Side-chain swaps in a minibinder for a bacterial CAAX prenyl protease 2-like protein

The target is a bacterial CAAX prenyl protease 2/Lysostaphin resistance protein A-like domain-containing protein.

Target sequence: MHLGGPPWISIAVGIFLTGTYGLLRSVSSALGEEIGWRGFLVPELSKTTSFTLTSLISGMVWSLWHYPILIYGDYNAGTPTWYGLTCFTVMVVSSSFVFAWMRLKSGSLWTSAILHGSHNLYIQAILTPLTRNTGKTAWYIDEFGCVLPLVTIVFAAYFWSKRRELPAQ

Starting binder: DEYEEEMRKPFKETVKIMAEKLGVEVTDEEIDEVFDFAYGFGPDYFPYNFYLFIFLFLVVKIVKKLL

All structures and outcomes here are model predictions, and none has been tested in the laboratory.

Round 1. Introduced together into the binder's second helix, F37Y and F41Y are a predicted improvement for binding. F37 lies against target G39 and F40, whereas Y37 rests on I35 and G39 and hydrogen-bonds to their backbone. Y41 keeps the old ring's contacts with target I35 and L109, and binder Y48 gains a hydrogen bond to target W65. The hydroxyl at 37 is a plausible contributor, though the swaps arrive together. This design becomes the baseline.

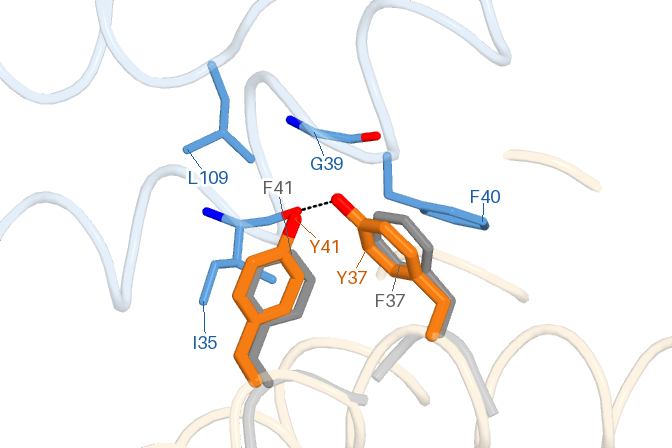
F37Y and F41Y beside target I35, G39, F40 and L109, with old side chains in gray, new ones in orange and target residues in blue. Here and below, any dashes link polar atoms that lie close in one sampled model; the discussion ignores those that don't recur across predictions.

Round 2. The model suggests that Y45L and L56I, in the third helix, leave affinity lower than before. Y45 covers target L31, G32 and I35 and hydrogen-bonds to S28, including its backbone. Leucine, shorter and without a hydroxyl, only grazes I35. I56 meets the same target residues as L56, namely G36, W37, F40 and L41, so position 45 is the likelier problem. The baseline stays.

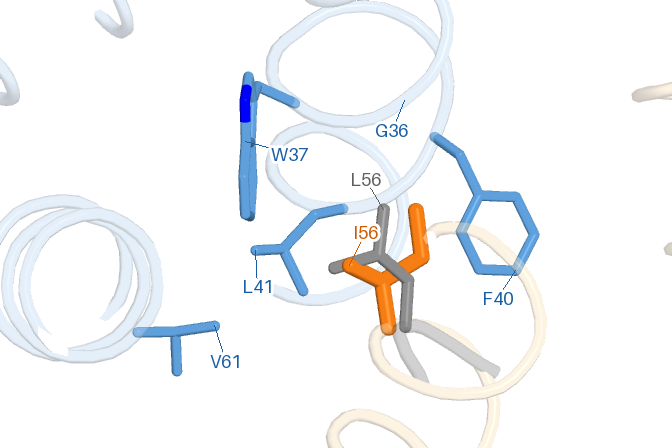
L56I with target G36, W37, F40, L41 and V61.

Round 3. For Y51F with L52A, also in the third helix, the prediction is strongly unfavorable. In the baseline, Y51 just brushes target W65, while L52 lies against both W37 and W65. The variant cannot be placed reliably, so we have no new contacts to read. Alanine may leave those target tryptophans poorly covered, but the missing hydroxyl at 51 could matter too.

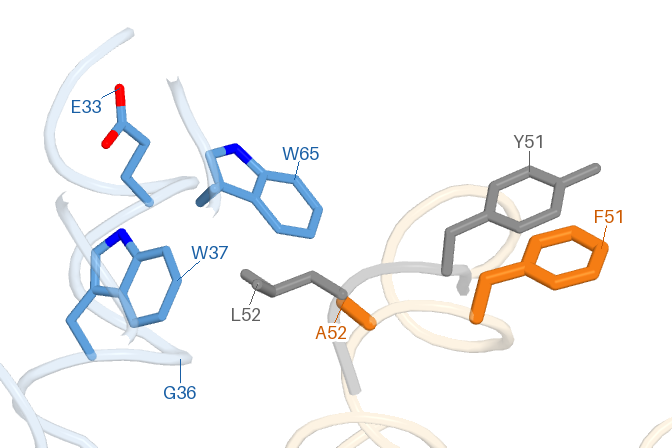
L52A and Y51F near target E33, G36, W37 and W65.

Round 4. We can label L56F, F57Y and V59I, all in the third helix, as sharply affinity-reducing in the model. F56 retains leucine's target partners, I59 still meets target V61, and Y57 touches target F40 more fully. However, binder L52 loses target W37 and W65, and binder Y48 loses its hydrogen bond. Perhaps the added bulk shifts the helix, disturbing its neighbors.

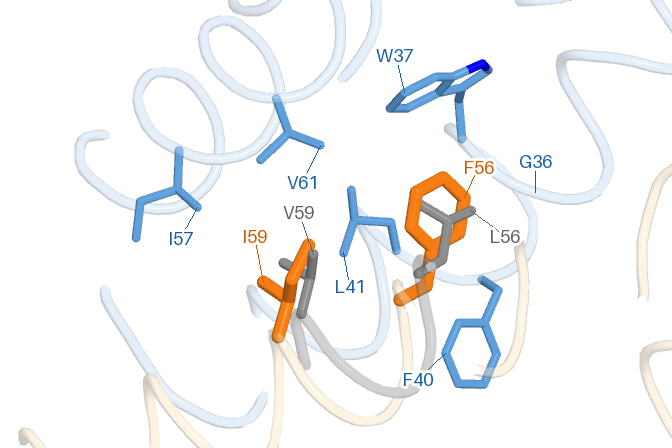
L56F and V59I among target G36, W37, F40, L41, I57 and V61.

Round 5. Against the baseline, Y45M and L56M lower predicted affinity. M56 keeps the same target neighbors, but M45 makes no lasting contact, giving up the tyrosine's hold on target S28, L31, G32 and I35. Binder K64 also loses its salt bridge to target E44. As in round 2, a nonaromatic side chain seems a poor substitute at 45, although position 56 again changes with it.

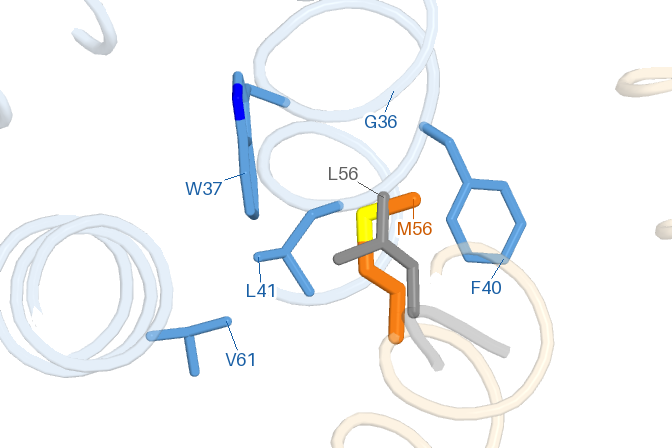
L56M with target G36, W37, F40, L41 and V61.

Round 6. Placed in the third helix, Y48R and N49T are a predicted setback for binding. Y48 leans on target E33 and hydrogen-bonds to W65. You might expect arginine to pair with that glutamate, but R48 finds no stable partner. At 49, light contact with target G32 and I35 shrinks to G32 alone. Losing the ring at 48 is the more visible change, and the baseline holds.

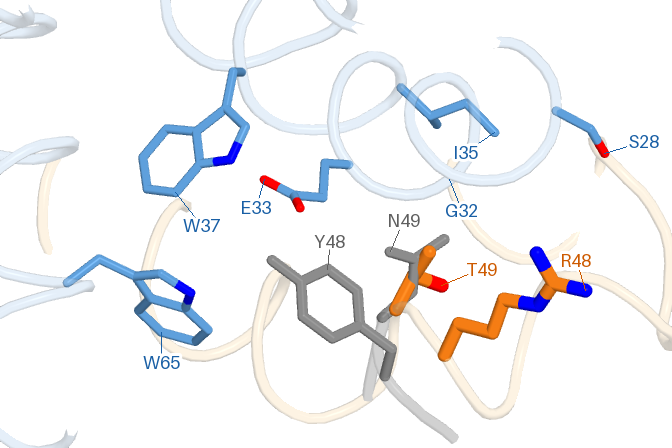
Y48R and N49T near target S28, G32, E33, I35, W37 and W65.

Round 7. The model suggests that V34M, F55Y and L67Y leave affinity far lower than before. In the baseline, second-helix V34 touches target F40, third-helix F55 rests on target V61 and W65, and terminal L67 meets target T48 and T49. The variant has no trustworthy bound arrangement. Every swap adds size, and Y55 brings a hydroxyl to a greasy patch, but we cannot single out a cause.

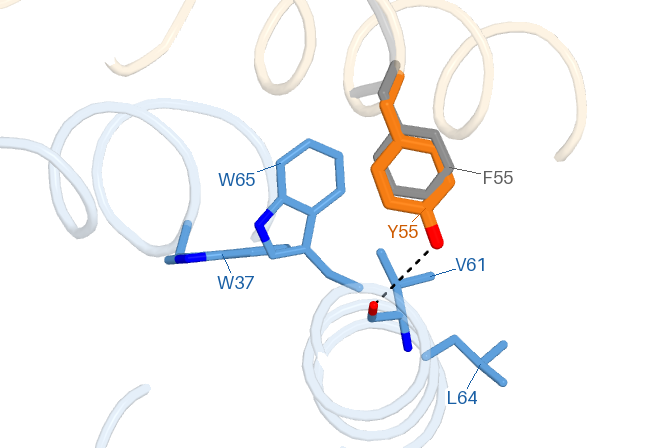
F55Y beside target W37, V61, L64 and W65.

Round 8. For P10A with Y41F, the forecast is unfavorable. Position 10, in the first helix, makes no sustained target contact as either residue. F41 keeps target I35 but loses L109, and binder Y48 no longer hydrogen-bonds to target W65. These modest shifts do not tell us whether the hydroxyl or the distant proline matters more, and neither swap is kept.

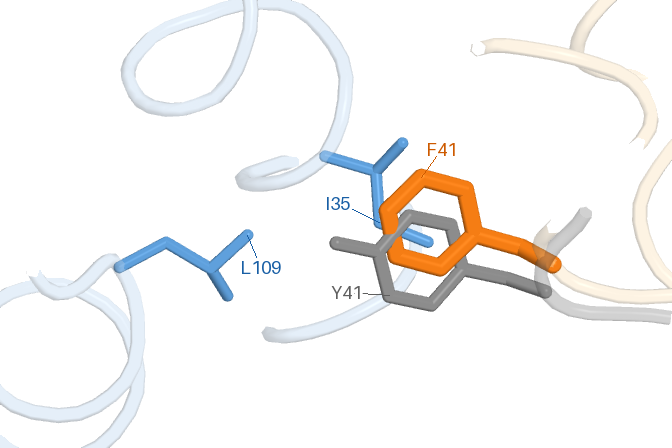
Y41F beside target I35 and L109.

Round 9. F55R and L67N count as affinity-reducing in the model. Where F55 covers target V61 and W65, arginine only skims W65, and binder L52 loses that tryptophan as well. N67 trades leucine's contacts with target T48 and T49 for a hydrogen bond to the T48 backbone, while binder K64 loses its salt bridge. The new polar contact apparently cannot repay these losses.

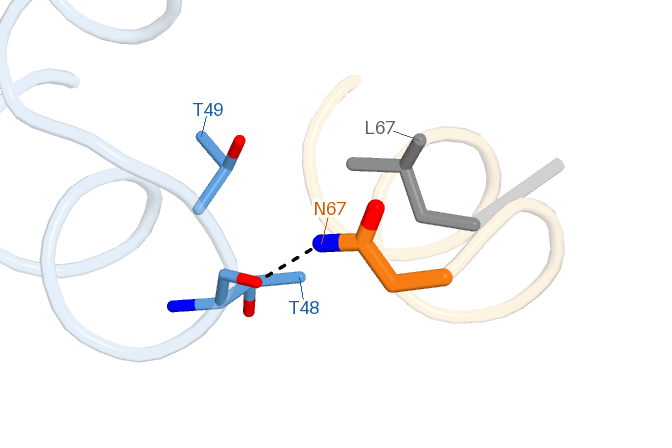
L67N beside target T48 and T49.

Round 10. Relative to the baseline, Y45W and L67V reduce computed affinity. Tryptophan touches only target G32, losing L31, I35 and the hydrogen bonding to S28. The shorter V67 scarcely reaches target T48, and the hydrogen bond from binder Y48 and salt bridge from binder K64 both disappear. Being aromatic is seemingly not enough to reproduce tyrosine's fit at 45.

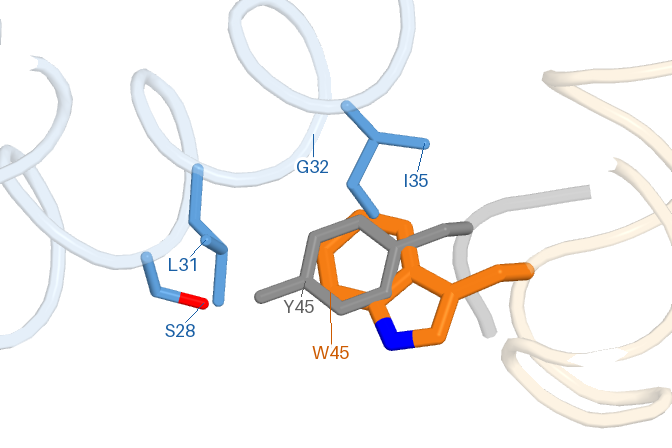
Y45W with target S28, L31, G32 and I35.

Round 11. Brought into this binder, Y48W and L52I are an expected setback for binding. W48 lies against target W65, but without tyrosine's hydrogen bond or its contact with target E33. I52 loses target W37 and hardly reaches W65, possibly because isoleucine branches closer to the backbone than leucine. Binder K64 again loses its salt bridge, and the baseline is unchanged.

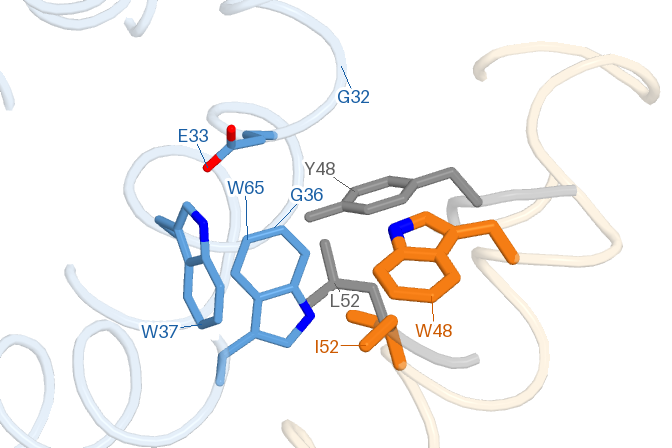
Y48W and L52I near target G32, E33, G36, W37 and W65.

Round 12. The model suggests that V34L and V63F leave affinity much lower than before. The baseline valines meet target F40 from position 34, and target L45 and I57 from position 63, late in the third helix. With both enlarged, the model finds no dependable placement. Crowding is a reasonable guess, since round 7 also enlarges 34, but neither site changes alone.

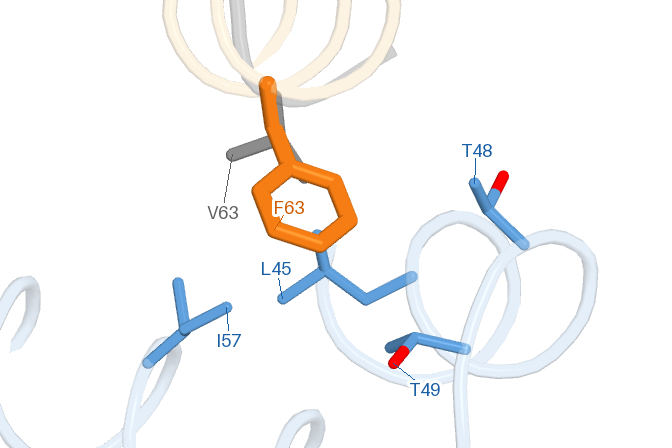
V63F among target L45, T48, T49 and I57.

Round 13. For Y3E with F53M, the prediction is favorable. Position 3, in the first helix, stays clear of the target. In the third helix, F53 touches target I35, G36 and F40, while M53 touches only F40. Binder N49 gains a hydrogen bond to the backbone of target G32, and binder Y48 loses its bond to target W65. Flexible methionine may let the helix settle better, though E3 could contribute indirectly. This is our new baseline.

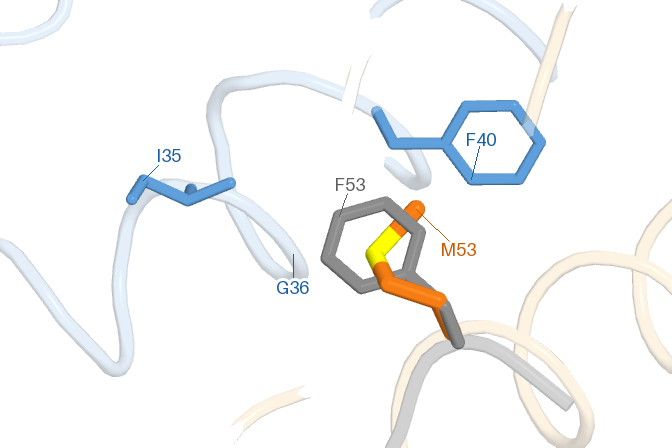
F53M beside target I35, G36 and F40.

Round 14. Y37F and L52Q come out as roughly affinity-neutral in the model. F37 gives up the backbone hydrogen bonds but contacts target I35, G39 and F40. Q52 loses target W37, keeps W65 and hydrogen-bonds to the E33 backbone. Gains and losses may cancel, or both may be small. Either way, neither the hydroxyl at 37 nor leucine at 52 looks indispensable. We keep the baseline.

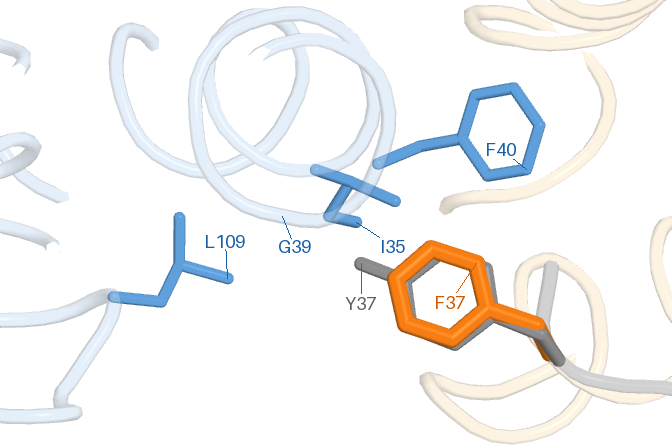
Y37F with target I35, G39, F40 and L109.

Round 15. Measured against the baseline by the model, E4K, D44S and P47E raise predicted affinity. None of these positions, 4 in the first helix and 44 and 47 early in the third, holds a target contact before or after. Yet binder Y37 gains target F40, and binder Y48 settles against target G32 and E33. The effect is presumably indirect, perhaps through local helix geometry or charge. All three swaps carry forward.

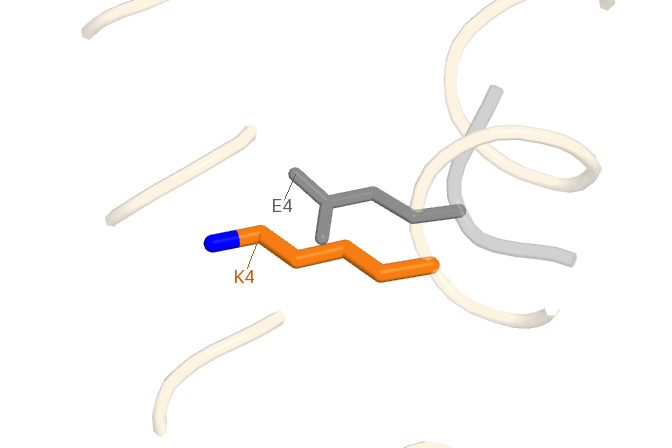
E4K, with no target residue close enough to be drawn.

Round 16. Added to this baseline, E20K and Y41F are a predicted neutral change for binding. First-helix position 20 stays off the interface, and F41 touches target I35 and L109 just as Y41 does. This suggests that the ring does the work at 41, and that the decline in round 8 reflects P10A or the earlier background. Neither swap is adopted.

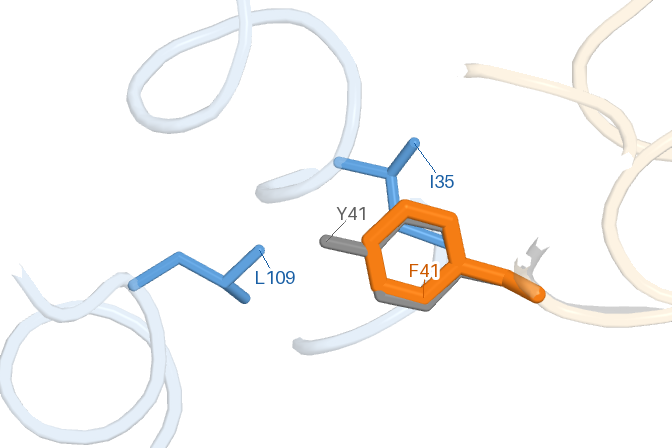
Y41F with target I35 and L109.

Round 17. The model suggests that Y41E and K64S leave affinity far below the baseline. Y41 covers target I35 and L109, and K64, near the end of the third helix, forms a salt bridge with target E44. The variant yields no credible complex. Glutamate is a poor match for that nonpolar patch, and serine cannot form the salt bridge, so either could be responsible.

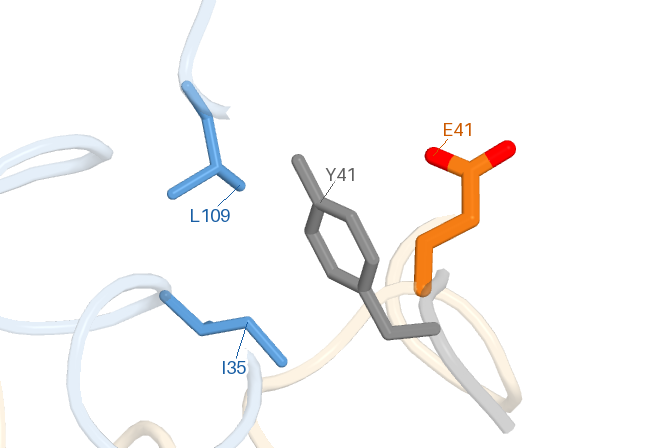
Y41E near target I35 and L109, with the variant laid onto the earlier design's pose.

Round 18. For Y37N with Y45F, the computed outcome is strongly unfavorable. The short asparagine loses all lasting contact with target I35, G39 and F40. F45 still covers target L31, G32 and I35, but cannot hydrogen-bond to S28. Since round 14 tolerates phenylalanine at 37, the missing ring there and the missing hydroxyl at 45 are both plausible causes. The baseline stands.

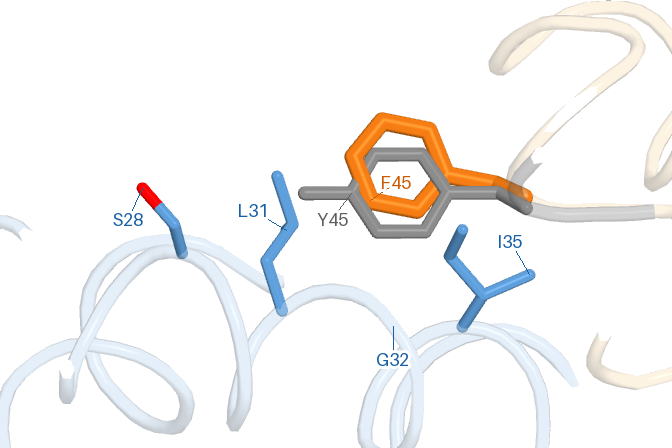
Y45F with target S28, L31, G32 and I35.

The best design is the one from round 15, carrying Y3E, E4K, F37Y, F41Y, D44S, P47E and F53M. Its interface is modelled with confidence, and its predicted binding is far better than that of the starting binder.

Final binder: DEEKEEMRKPFKETVKIMAEKLGVEVTDEEIDEVFDYAYGYGPSYFEYNFYLMIFLFLVVKIVKKLL

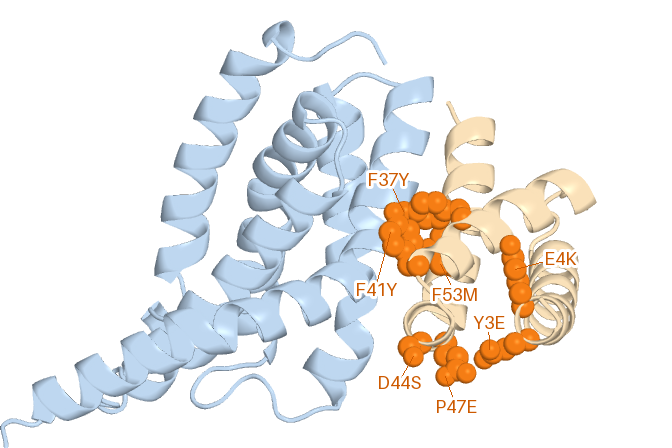
The final complex, with the target in pale blue, the binder in pale orange and side chains that differ from the start as orange spheres.

So what does this target want? The predictions favor aromatic rings at binder positions 37 and 41, over target I35, G39, F40 and L109, with either tyrosine or phenylalanine tolerated. At binder 45 they favor tyrosine specifically, which both covers target L31, G32 and I35 and hydrogen-bonds to S28. Binder Y48 and N49 sit well beside target G32, although the Y48 bond to target W65 appears dispensable.

Further along the third helix, the favored binder face is mostly nonpolar: leucine at 52, where glutamine may also serve, methionine at 53, phenylalanine at 55 and leucine at 56, together covering target W37, F40, L41, V61 and W65. Compact valines remain at binder 34, 59, 60 and 63, while binder K64 pairs with target E44 and binder L67 covers target T48 and T49.

The predictions argue against enlarging binder 34, 56 or 63, shrinking 37 or 52, replacing Y45, and putting charge in place of the rings at 41, 48 or 55. Because every round combines swaps, these are inferences about individual positions. Residues off the interface deserve attention too, since they can shift predicted affinity without touching the target.